Our target was a DUF1292 domain-containing protein from Vallitalea, possibly just one domain of it. The site was a patchwork of helices, strands and loops, with acidic side chains scattered among hydrophobic ones.

Target sequence: METIVFTFEETGEDVEFAILSSLEYEEETYLLAVEKDELELDDMTAYVLKAISLDGEDVIYEIVDDDDELLPVSEKLMDLVEDIDIDM

We began with this nanobody: QVQLVESGGGSVQAGGSLRLSCAASGQIDYIYVLGWFRQAPGKEREGVAALKRSDGSTYYADSVKGRFTVSLDNAKNTVYLQMNSLKPEDTALYYCAAAELGKLTSRGSVKWDYWGQGTQVTVSA

Numbering runs sequentially along each chain, without an antibody scheme. Nothing was tested at the bench; all structures and effects on binding are predictions.

In the starting model, CDR1 and CDR2 faced helical target residues from Asp67 to Asp79. CDR3 reached the loop from Glu40 to Ala46, and also the target's tail. Each candidate was made from the current lead, the best design so far, and compared with it.

## Candidate 1: L104I

L104I, in CDR3, was predicted to impair binding. Both residues made a backbone hydrogen bond to the target's Met44 and packed against it, but isoleucine traded contact with Ile84 for Met78. Branching nearer the backbone may have fitted less well, and we kept leucine.

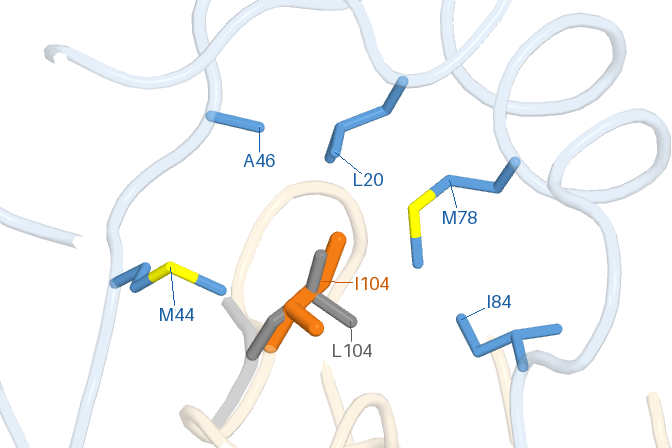
L104I near target Met44, Met78 and Ile84, with the old side chain gray, the new one orange and target residues blue. Here and below, any dashes link polar atoms that lie close in one sampled model; the discussion ignores those that don't recur across predictions.

## Candidate 2: Y32L

With Y32L, in CDR1, predicted affinity fell sharply. Tyrosine had rested on the target's Met78 and hydrogen-bonded to Asp79. Leucine could not be placed reliably, so any explanation is tentative, but it lacks the broad ring that suits a methionine. Tyrosine stayed.

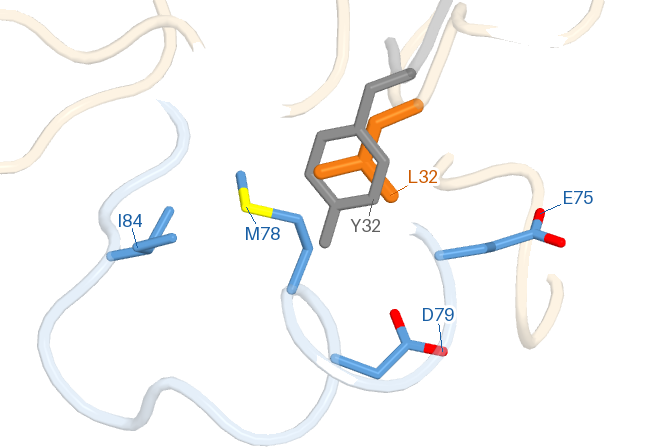
Y32L with target Met78 and Asp79.

## Candidate 3: K103R

K103R, in CDR3, was predicted to stabilize the complex. Lysine had hydrogen-bonded to the target's Thr45. Arginine kept that bond and added a salt bridge to Asp43 and a hydrogen bond to the Met44 backbone, probably because its guanidinium group can serve several partners at once.

The target's tail also rearranged: the binder's Val33 moved from Ile86 to Ile84, and its framework Gly47 made a backbone bond to Ile86. This became the current lead.

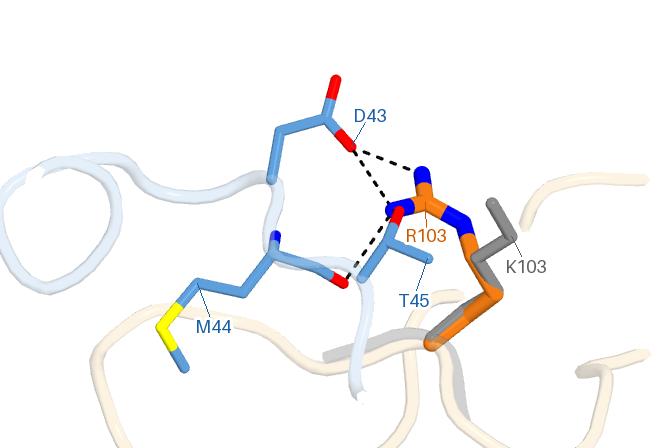
K103R with target Asp43, Met44 and Thr45.

## Candidate 4: A50L/Y59F

The predicted effect of A50L/Y59F, both in CDR2, was negative. Alanine had only grazed the target's Ile84 and Ile86, whereas leucine packed against Ile86. Position 59 lay on Ile84 with or without its hydroxyl. These contacts did not explain the decline, and we could not assign it to either mutation. Both were dropped.

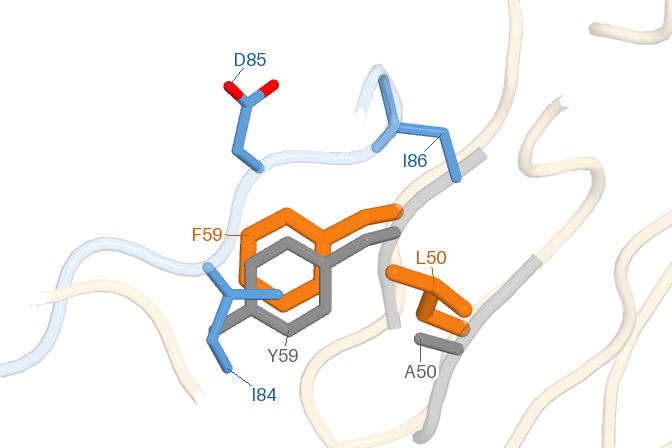
A50L/Y59F with target Ile84, Asp85 and Ile86.

## Candidate 5: Y30L

Y30L, in CDR1, was predicted to destabilize the complex severely. Tyrosine had packed against the target's Asp67 and Leu71 while hydrogen-bonding to Asp67. Leucine merely brushed Leu71. This partly charged, partly greasy helical surface seemed to suit a long ring with a polar tip, so tyrosine remained.

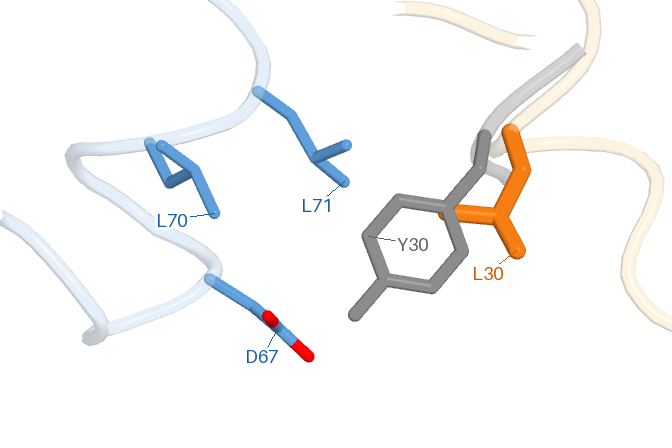
Y30L with target Asp67, Leu70 and Leu71.

## Candidate 6: L101W

Predicted affinity fell with L101W, in CDR3. Leucine had lain against the target's Ser74, Glu75 and Met78. Tryptophan left Glu75 and reached Leu32, Val48 and Leu70, but the binder shifted. Its Tyr32 lost a hydrogen bond to the Asp79 backbone, and Val33 and Gly47 lost their contacts with Ile84 and Ile86. Accommodating the ring may have cost more than it gained, and we set it aside.

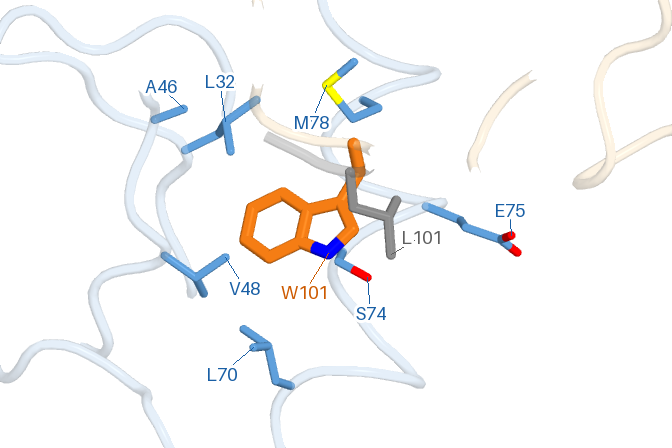
L101W with target Leu32, Val48, Leu70, Ser74 and Met78.

## Candidate 7: L101H

L101H, at the same CDR3 position, was predicted to impair binding. Histidine kept leucine's packing on the target's Ser74 and Glu75 and hydrogen-bonded to Ser74, but gave up Met78. The binder's Tyr32, Val33 and Gly47 suffered the same losses as with tryptophan. Both rings apparently disturbed an arrangement that leucine allowed, so leucine stayed.

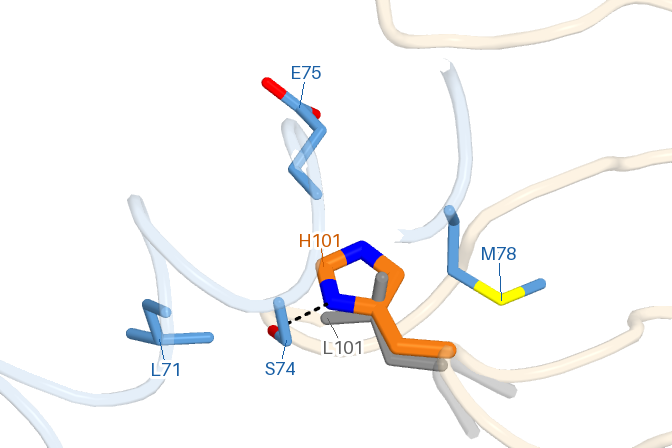
L101H with target Ser74, Glu75 and Met78.

## Candidate 8: G102L

G102L, in CDR3, was predicted to improve binding. Glycine had offered only a backbone hydrogen bond to the target's Ala46. Leucine preserved it and packed against Ala46 and Ser74, plausibly filling vacant space between loop and helix. The current lead now carried K103R and G102L.

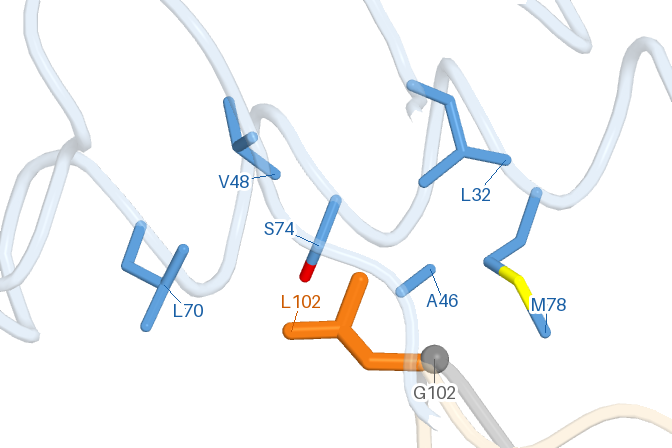
G102L with target Ala46 and Ser74.

## Candidate 9: S106R

S106R, in CDR3, left predicted affinity about the same. Serine had hydrogen-bonded to the target's Asp42 through both backbone and side chain. Arginine kept the backbone's bond and reached the Glu40 backbone, but formed no salt bridge despite the nearby acids. It looked like an even exchange, and we retained serine.

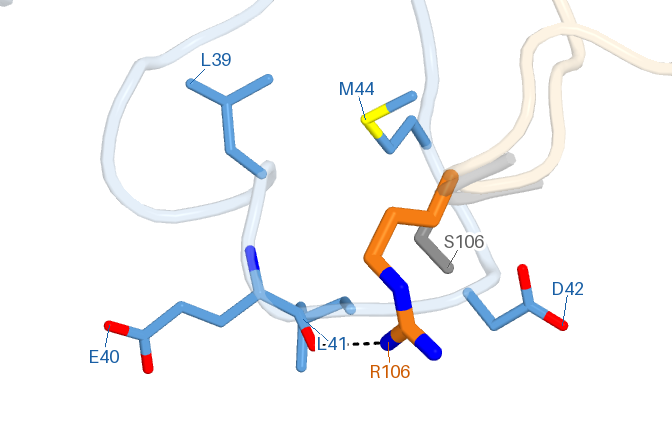
S106R with target Glu40, Leu41 and Asp42.

## Candidate 10: K52R/L102G

K52R/L102G, spanning CDR2 and CDR3, was predicted to destabilize the complex. Lysine had formed salt bridges with the target's Asp79 and Glu82 and packed on Ile84; arginine held only Asp79. Glycine surrendered the packing on Ala46 and Ser74. Undoing the earlier leucine gain could itself account for the decline, leaving arginine's role uncertain. Neither mutation was kept.

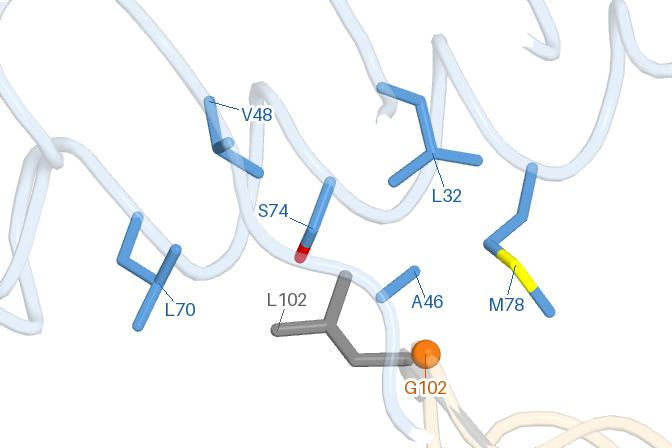
The L102G mutation with target Ala46 and Ser74.

## Candidate 11: Y32F/E100Y

The predicted effect of Y32F/E100Y, in CDR1 and CDR3, was roughly neutral. Phenylalanine packed on the target's Met78 and Asp79, without tyrosine's hydrogen bonds to Asp79 or its contact with Glu82. Position 100 only skimmed Met78, before and after. Alongside Y32L, this suggested that the ring mattered more than the hydroxyl, although E100Y could have masked a loss. The current lead stood.

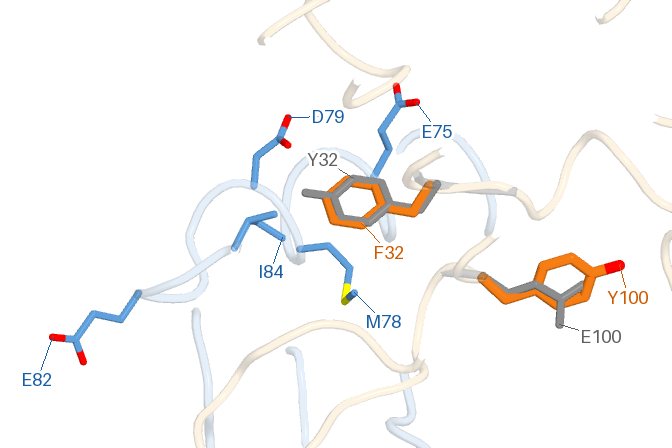
Y32F/E100Y with target Met78, Asp79 and Glu82.

## Candidate 12: S109N

S109N, in CDR3, was predicted to leave binding essentially unchanged. Serine's hydrogen bond to the backbone of the target's Asp83 disappeared, and asparagine made only glancing contact with Asp83 and Asp85. That bond was perhaps worth little, since water competes for such groups. We did not adopt the mutation.

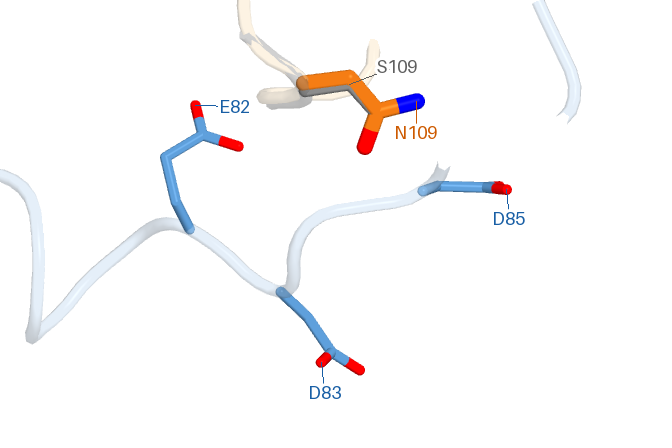
S109N with target Asp83 and Asp85.

## Candidate 13: L102S

With L102S, in CDR3, predicted affinity fell. Serine kept the backbone bond and packing with the target's Ala46 but no longer reached Ser74. Elsewhere, the binder's Tyr32 and Lys52 lost contact with Glu82. Like glycine, serine seemed too small to span the gap, and leucine remained.

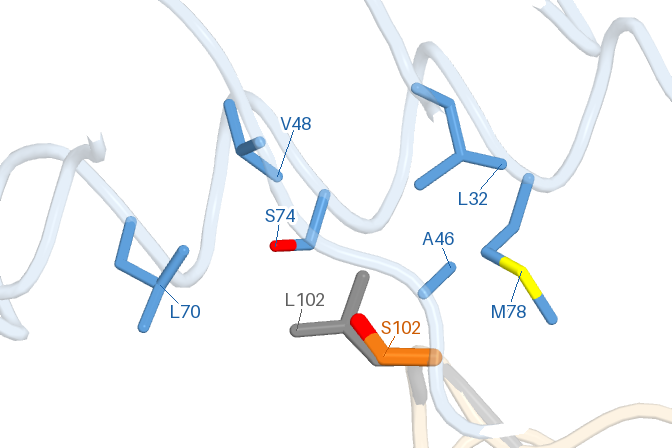
L102S with target Ala46 and Ser74.

## Candidate 14: R107L

R107L, in CDR3, had little predicted effect on binding. Arginine had been only fleetingly close to the target's Asp42, and leucine found no lasting partner. Even against this acidic target, a positive charge apparently contributed little without a well-placed counterpart. The current lead was unchanged.

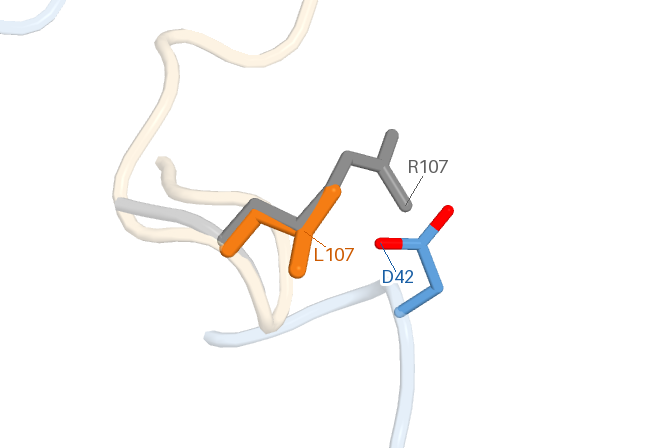
R107L with target Asp42.

## Candidate 15: G108L/S109Q

Predicted affinity rose with G108L/S109Q, both in CDR3. Glycine had hovered near the target's Val81, Glu82 and Asp83, whereas leucine packed against Leu20 and Val81. The longer glutamine hydrogen-bonded to the Asp85 backbone, replacing serine's bond to Asp83.

The binder's Ser106 also gained contacts with Glu40 and Leu41, while Lys52 lost its Glu82 salt bridge and Gly47 its bond to Ile86. Covering a hydrophobic patch plausibly helped, but neither mutation was tried alone. Both joined the current lead.

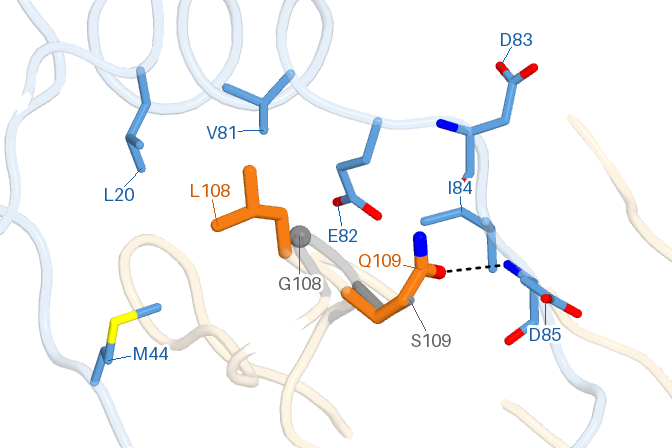
G108L/S109Q with target Leu20, Val81, Asp83 and Asp85.

## Candidate 16: D29E

For D29E, in CDR1, predicted affinity held about level. The longer glutamate turned a marginal contact with the target's Leu71 into packing, while the binder's Ser106 lost its packing on Glu40. An acidic side chain probably had little to gain from a leucine, and we kept aspartate.

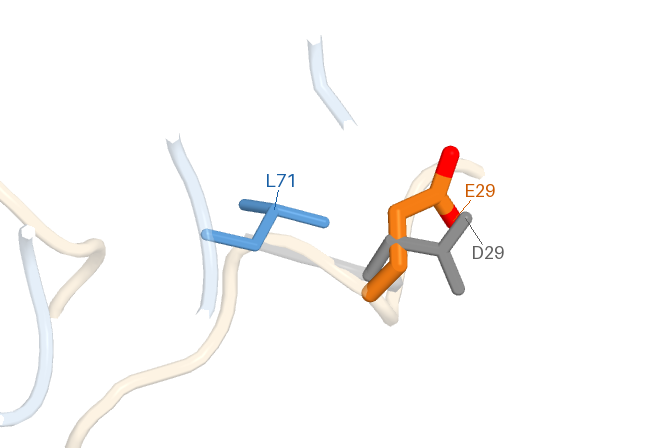
D29E with target Leu71.

## Candidate 17: V33P/R103N

V33P/R103N, in CDR1 and CDR3, was predicted to impair binding greatly. Proline packed on the target's Ile84, as valine had. Asparagine retained the Thr45 hydrogen bond but lost arginine's links to Asp43 and Met44, and the binder's Ser106 lost contacts along Glu40 to Asp42. A looser hold on this loop was a plausible cause, but proline might also have strained CDR1. Both mutations were discarded.

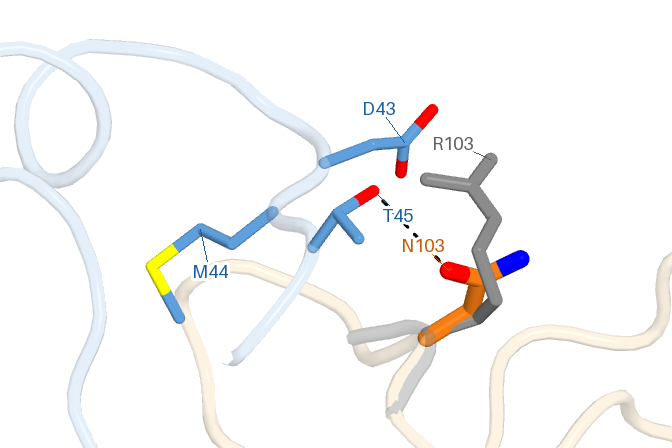
The R103N mutation with target Asp43, Met44 and Thr45.

## The resulting design

The best design overall was candidate 15, carrying G102L/K103R/G108L/S109Q. Its predicted binding was far better than that of the starting nanobody, and its interface was modelled with confidence.

Final sequence: QVQLVESGGGSVQAGGSLRLSCAASGQIDYIYVLGWFRQAPGKEREGVAALKRSDGSTYYADSVKGRFTVSLDNAKNTVYLQMNSLKPEDTALYYCAAAELLRLTSRLQVKWDYWGQGTQVTVSA

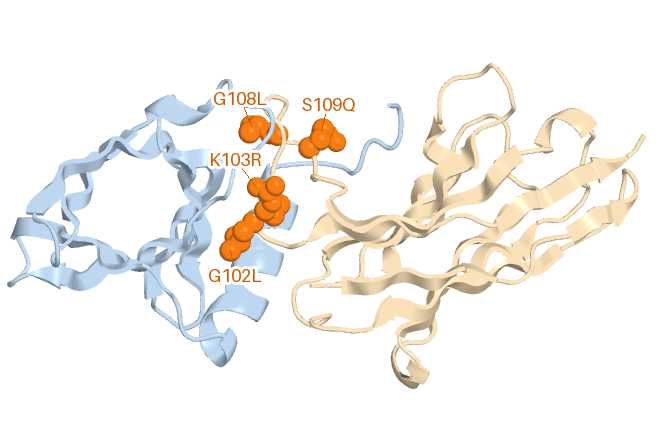
The final complex, with the target pale blue, the binder pale orange and side chains that differ from the start as orange spheres.

So what does this target want from a binder? Along the helical surface, the predictions favored aromatic residues in CDR1: Tyr30 against the target's Asp67 and Leu71, and a ring at position 32 over Met78. Nearby, the binder's Lys52 paired with Asp79.

In CDR3, they favored Arg103 engaging the target's Asp43, Met44 and Thr45, with backbone hydrogen bonds from positions 102, 104 and 106 to the same loop. Leucine was preferred at 101, 102 and 104, and Leu108, over the target's Leu20 and Val81, was favored together with Gln109.

The predictions argued against leucine in place of either CDR1 tyrosine, tryptophan or histidine at 101, a small residue at 102 and isoleucine at 104. Adding positive charge at 106 or removing it at 107 made little difference, so charge appeared useful only where it met a specific partner.